Mutating a nanobody against a winged helix-turn-helix regulator

The target is a winged helix-turn-helix transcriptional regulator from a Rhodobiaceae bacterium.

Target sequence: MHLKDIYARPGHLLRRAQQIANAIFMEECAGLDMTPLQYDALAAIGMQPGIDATRLGELIACDRSTLGTLLARLEASDQVVRHGSAQDRRVKALYLTPQGNALLREAREAVDRAQARILAPLTPGEQWQFMRLLEQAVTLNNEHSRAPLKAPPVMQD

Starting nanobody, numbered sequentially rather than by an antibody scheme: QVQLQESGGGLVQAGGSLRLSCAASGNNFIIRGMGWYRQAPGKEREFVAGIFGRSFKVYADSVKGRFTISRDNAKNTVYLQMNSLKPEDTAVYYCAVFVRIRGGTPEQILYWGQGTQVTVSS

All structures and binding effects here are computed estimates, and only experiments could confirm them.

Q: Is the mutant with V to I at position 58 (CDR2) and Q to Y at position 108 (CDR3) expected to keep, gain or lose binding?

A: It is likely to lose a great deal. In the starting binder, V58 rests against the target's P124 and Q127, while Q108 hydrogen-bonds to the target's E135. Both replacements are bulkier, but the mutant cannot be placed reliably, and neither mutation can be blamed alone. The starting sequence remains the working design.

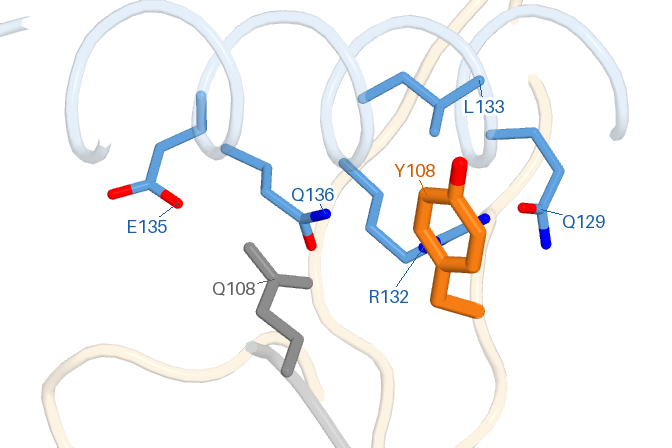
Q to Y at position 108, laid onto the earlier pose near R132, E135 and Q136, with the old side chain gray, the new one orange and target residues blue. Dashes in these pictures mark polar contacts in a single prediction; the discussion ignores those that don't recur across predictions.

Q: Describe the change in predicted affinity from R to S at position 102, E to Q at position 107 and Q to N at position 108, all in CDR3.

A: Predicted affinity falls sharply, and no trustworthy complex emerges. Serine cannot form the salt bridge between the binder's R102 and the target's D157, and asparagine may be too short to reach the target's E135. The binder's E107 only grazes the target's Q136. Any of these changes could contribute, and none is kept.

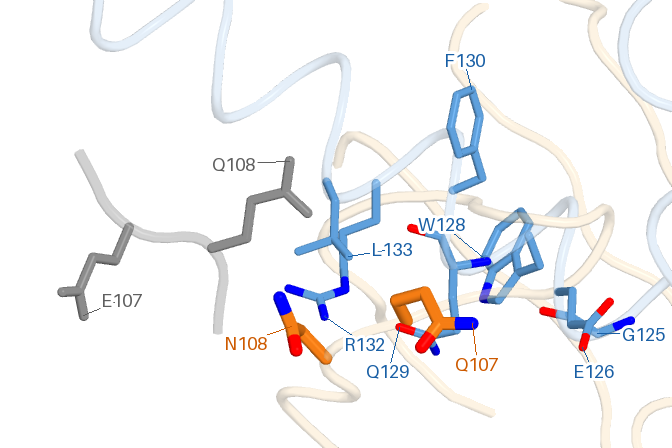
Q to N at position 108 and E to Q at position 107, laid onto the earlier pose, with target W128, Q129 and R132.

Q: Can you tell me whether Q to Y at position 108, on its own, helps or harms the interface?

A: Binding likely suffers badly. This mutation is enough to leave the binding mode unresolved, so it could account for the first mutant's result. A slim, flexible amide can reach the target's E135, whereas a rigid ring probably fits poorly against that helix. Q108 stays.

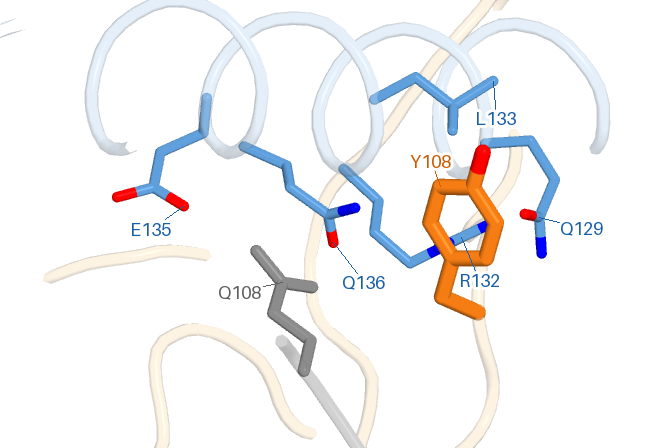
Q to Y at position 108, laid onto the earlier pose near target R132, E135 and Q136.

Q: Suppose we introduce I to R at position 51 and F to G at position 56 in CDR2, with F to L at position 98 in CDR3. What happens to binding?

A: Predicted binding decreases greatly, with no dependable pose. The binder's F56 covers the target's Q115, L119 and M131, and glycine would leave that patch bare. F98 lies against the target's W128 and R132, while I51 just brushes W128. Lost packing or the new charge may be responsible. All are discarded.

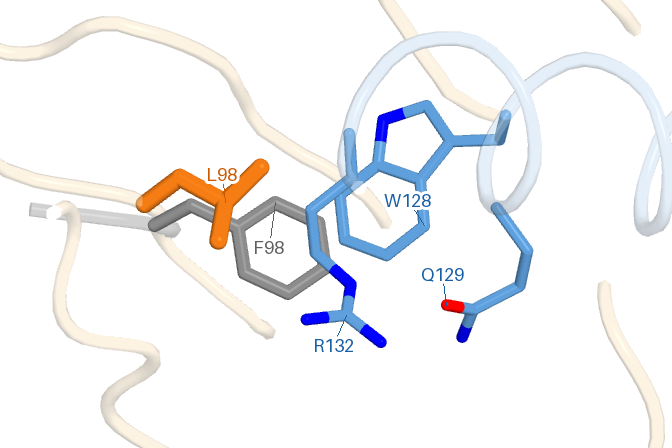
F to L at position 98, with target W128, Q129 and R132.

Q: Should R to K at position 32 (CDR1), I to V at position 51 and E to K at position 107 keep, gain or lose binding?

A: The mutant is likely to gain binding. The binder's K32 preserves the salt bridge to the target's E135, and V51 still skims the target's W128. K107 lightly touches the target's L140 as well as Q136, and the binder's Q108 gains a backbone hydrogen bond to Q136. These modest changes do not reveal which mutation helps. All three enter the working design.

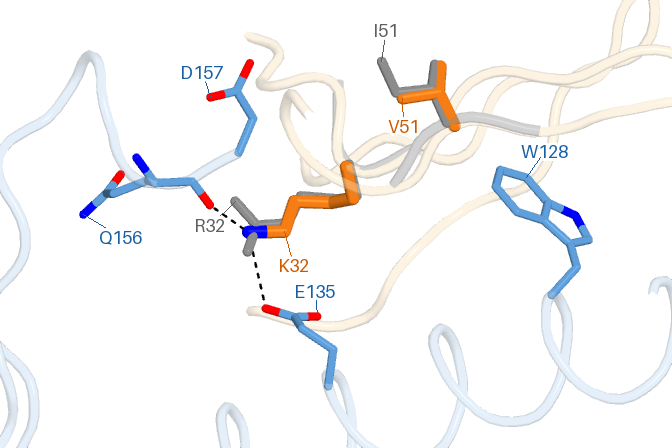
R to K at position 32 and I to V at position 51, with target W128, E135 and D157.

Q: How does predicted affinity respond to G to D at position 33 (CDR1), F to Y at position 56 and F to V at position 98?

A: It drops steeply, and the model finds no convincing arrangement. Aspartate puts a charge where the binder's G33 borders the target's W128. Tyrosine brings a hydroxyl toward the target's nonpolar L119 and M131, and valine offers W128 and R132 less surface than F98. The causes cannot be separated, and the working design stands.

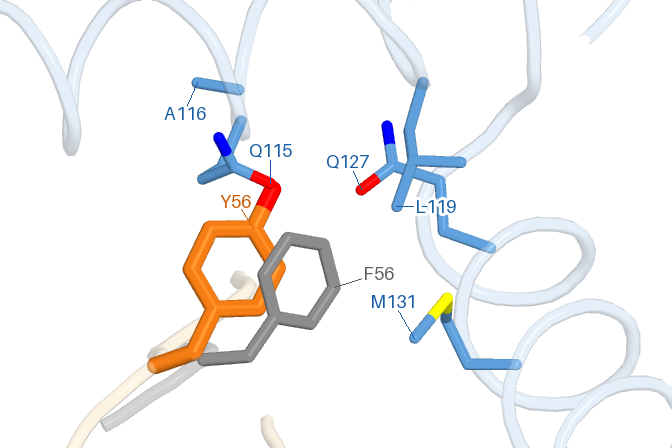
F to Y at position 56, with target L119, Q127 and M131.

Q: Does V to Y at position 58 alter the interface for better or worse?

A: Binding is predicted to suffer severely. The binder's compact V58 sits against the target's P124 and Q127, and with tyrosine there the complex becomes uncertain. A large aromatic ring probably exceeds the available room, so valine stays.

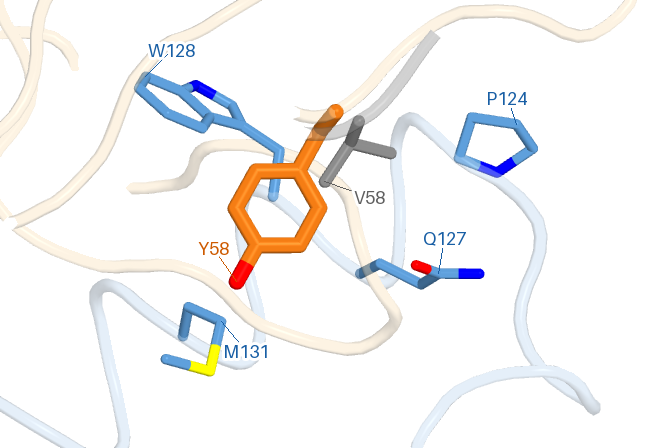
V to Y at position 58, laid onto the earlier pose near target P124, Q127 and W128.

Q: What happens to binding with G to I at position 35 (CDR1), F to L at position 56 and P to R at position 106 (CDR3)?

A: Computed binding decreases greatly, leaving no reliable structure to inspect. Isoleucine may crowd the target's W128, which the binder's G35 just touches. Leucine removes the ring lying on the target's L119 and M131, and arginine replaces a rigid proline that leans on the target's L140. Each is a plausible cost, and none is adopted.

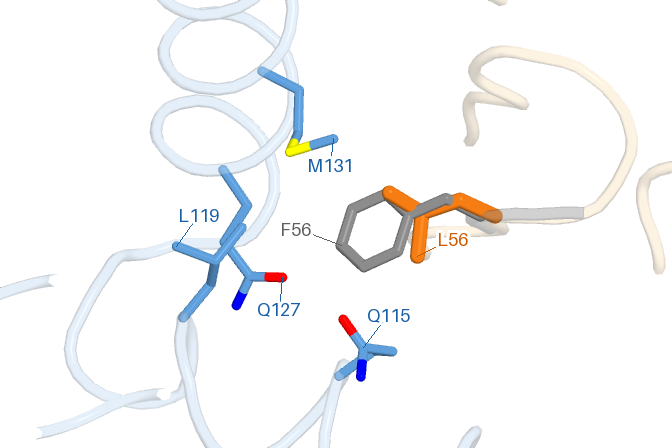
F to L at position 56, laid onto the earlier pose near target L119, Q127 and M131.

Q: Is the mutant with V to T at position 58 expected to keep, gain or lose binding?

A: It is likely to keep it. Threonine has nearly valine's shape and still meets the target's P124, though it loses Q127. Elsewhere, the binder's K32 hydrogen-bonds to the backbone of the target's D157, and V51 gains a backbone hydrogen bond to the target's W128. Size seems to matter more than polarity here. With no clear gain, V58 remains.

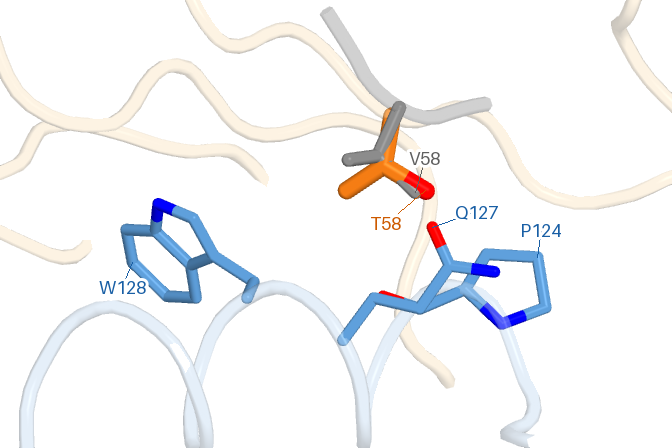
V to T at position 58, with target P124, Q127 and W128.

Q: Describe the change in predicted affinity from I to A at position 31 (CDR1) and G to E at position 53 (CDR2).

A: Predicted affinity falls a long way, and the pose is unresolved. Both original residues only graze the target's D157, so lost contacts explain little. Glutamate might repel that aspartate, or the binder's loop might need glycine's flexibility. The pair is dropped.

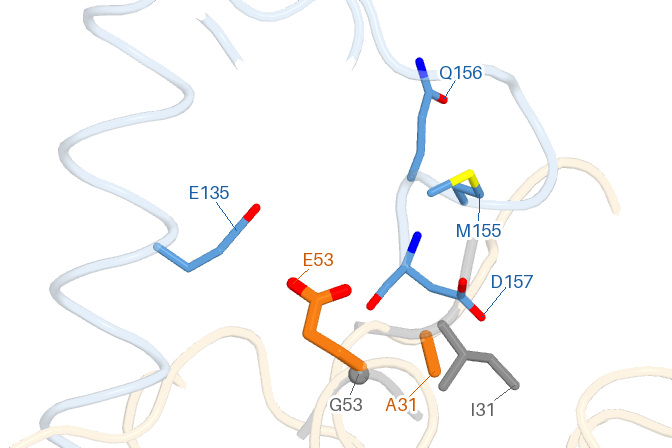
I to A at position 31 and G to E at position 53, laid onto the earlier pose near target M155, Q156 and D157.

Q: Can you tell me how the interface fares with G to Q at position 50 and G to Y at position 53, both in CDR2?

A: Binding likely suffers heavily, with no credible placement of the binder. Its G50 lies at the edge of the target's W128, and its G53 beside the target's D157. Light contact need not mean spare room, and either new side chain could collide with the target or distort the loop. Both glycines stay.

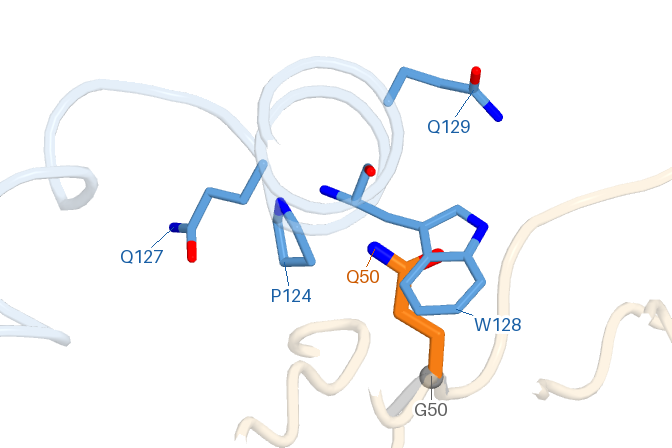
G to Q at position 50, laid onto the earlier pose near target Q127, W128 and Q129.

Q: Suppose we introduce F to H at position 52, in CDR2. What happens to binding?

A: Predicted binding stays put. The binder's F52 lies across the target's M131, R132 and E135. Histidine keeps M131 and E135 but lets go of R132, while the binder's V51 gains a backbone hydrogen bond to the target's W128. A large hydrophobic ring appears unnecessary here, but the working design is unchanged.

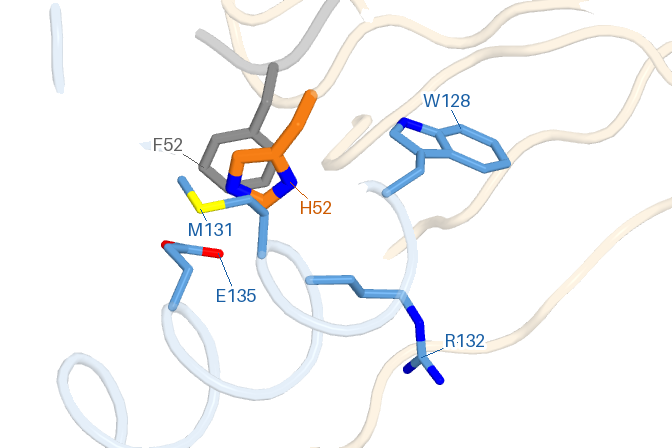
F to H at position 52, with target M131, R132 and E135.

Q: Should M to W at position 34, in CDR1, keep, gain or lose binding?

A: The mutant is likely to keep binding. The binder's M34 hardly meets the target's W128, whereas W34 makes a backbone hydrogen bond to it, and the binder's V58 also settles against W128. A backbone bond does not use the new ring, which may explain why the extra bulk brings no clear benefit. M34 is retained.

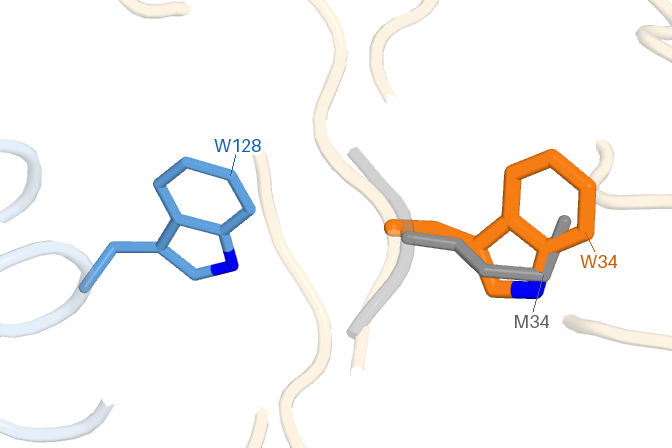
M to W at position 34, with target W128.

Q: How does predicted affinity respond to F to Q at position 98?

A: It rises. Glutamine keeps phenylalanine's packing against the target's W128 and R132, and adds hydrogen bonds to Q129 and to W128, including its backbone. The binder's V51 gains a backbone hydrogen bond to W128, V58 packs against W128, and R100 reaches the target's T139, although Q108 loses its backbone bond to the target's Q136. The site seems to reward a side chain that can both pack and hydrogen-bond. Q98 joins the working design.

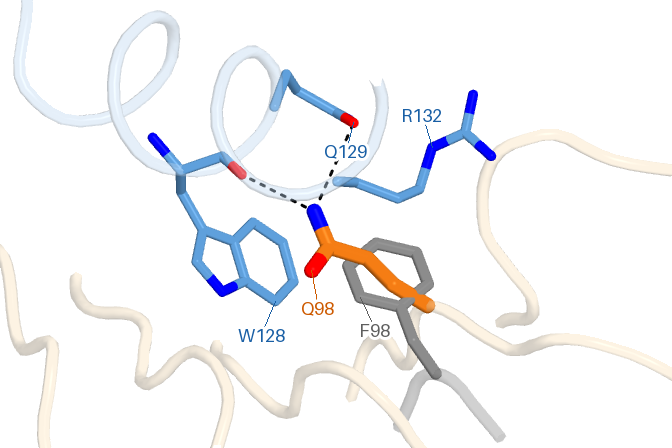
F to Q at position 98, with target W128, Q129 and R132.

Q: Does V to I at position 58, now on its own, help or harm the interface?

A: Binding likely holds. Isoleucine touches the same target residues as valine: P124, Q127 and W128. Nearby contacts are traded. For example, the binder's Y37 gains a hydrogen bond to W128 while V51 loses its own, and Q98 shifts its backbone partner from the target's W128 to R132. An extra methylene apparently fits where tyrosine does not, but V58 stays.

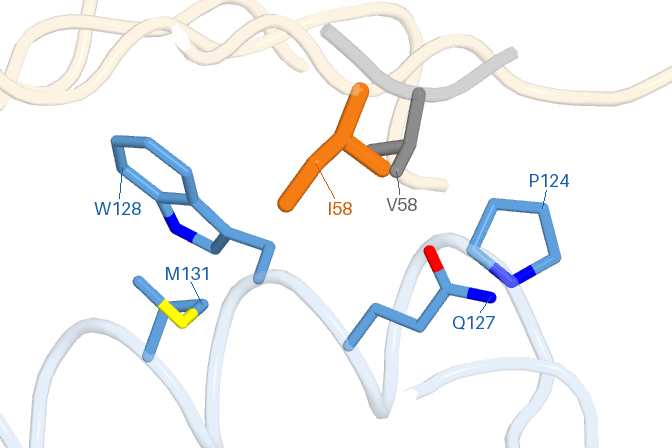
V to I at position 58, with target P124, Q127 and W128.

Q: What happens to binding with F to V at position 52 and R to H at position 100 (CDR3)?

A: Predicted binding increases. The binder's V52 still covers the target's M131, R132 and E135, while H100 only brushes T139 and L140, loosening arginine's contact with T139. The pose shifts: the binder's M34 gains a backbone hydrogen bond to the target's W128, Y37 bonds to Q129, and F56 takes over Q127 from V58. Q98 gives up its bonds to W128. Smaller side chains may let the binder seat better, though neither mutation can be credited alone. Both enter the working design.

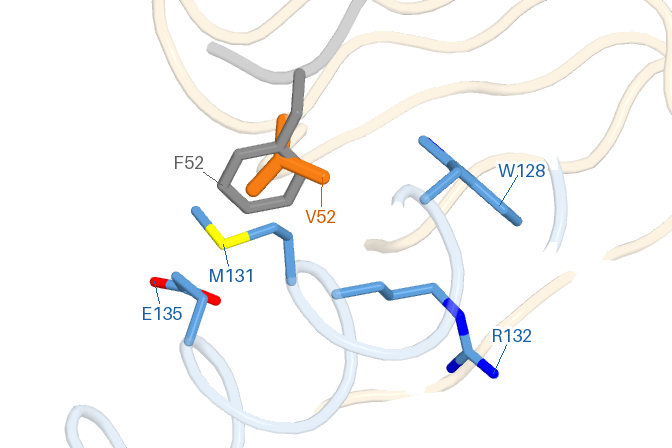
F to V at position 52, with target M131, R132 and E135.

Q: Is the mutant with Q to S at position 98 expected to keep, gain or lose binding?

A: It is likely to lose binding. In the shifted pose, the binder's Q98 hydrogen-bonds to the target's R132 and Q136. Serine keeps its bond and packing with R132 but seems too short for Q136. The binder also loses packing on the target's E135 and L140, and new contacts, such as I30 with the target's D157, apparently do not compensate. Q98 stays.

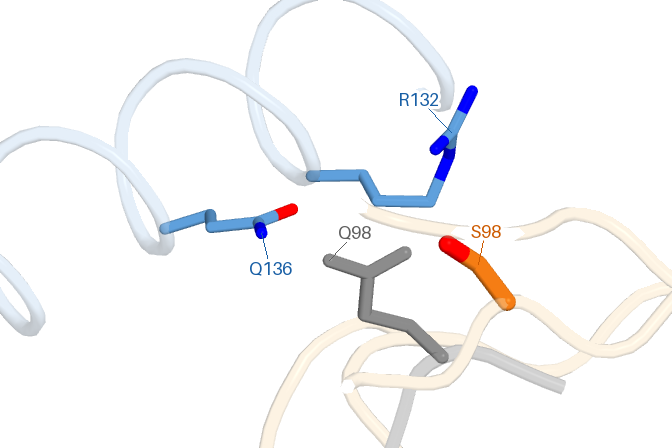
Q to S at position 98, with target R132 and Q136.

Q: Describe the change in predicted affinity from R to G at position 54, in CDR2.

A: Predicted affinity holds steady. The binder's R54 lies against the target's M155 and hydrogen-bonds to the backbone of Q156, whereas glycine merely skims M155 and D157. Contacts with this possibly mobile tail may be worth little. R54 is retained.

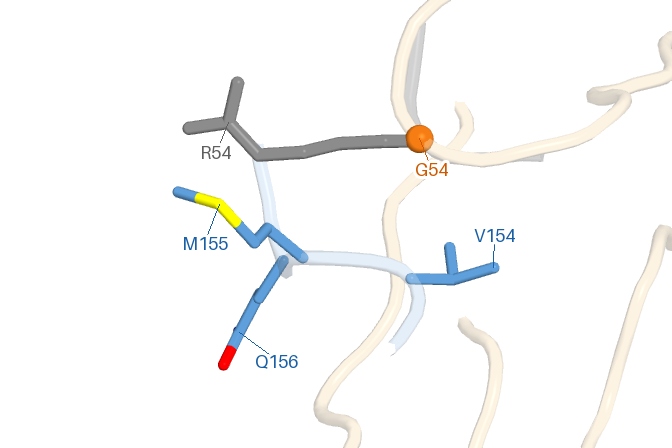
R to G at position 54, with target V154, M155 and Q156.

The best design overall carries K32, V51, V52, Q98, H100 and K107. It is predicted to bind far better than the starting nanobody, with a confidently modelled interface.

Final sequence: QVQLQESGGGLVQAGGSLRLSCAASGNNFIIKGMGWYRQAPGKEREFVAGVVGRSFKVYADSVKGRFTISRDNAKNTVYLQMNSLKPEDTAVYYCAVQVHIRGGTPKQILYWGQGTQVTVSS

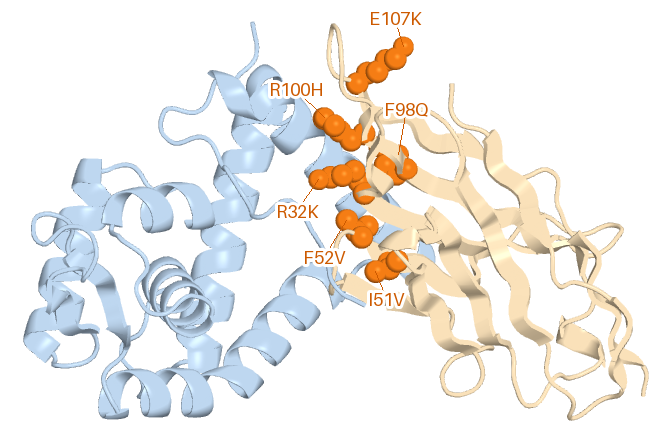
The final complex, with the target pale blue, the binder pale orange and side chains that differ from the start as orange spheres.

The predictions favor a binder that fits closely along the target's helical face from P124 to L140, especially around W128. The binder's framework residues Y37 and F47 pack against that tryptophan, while M34 and V51 make backbone hydrogen bonds to it. Position 98 does best with glutamine, which is polar and long enough to reach the target's R132 and Q136. Position 58 suits a compact, branched side chain against the target's P124, and position 52 needs no ring to cover M131, R132 and E135. The best design also keeps a positive charge at position 32 opposite the target's E135, phenylalanine at 56 over L119 and M131, and glutamine at 108 beside Q136 and L140.

The predictions argue most directly against tyrosine at binder positions 58 or 108 and serine at 98. Replacing F56 or the glycines at 33, 35, 50 and 53 also looks risky, though those mutations appear only in combination with others.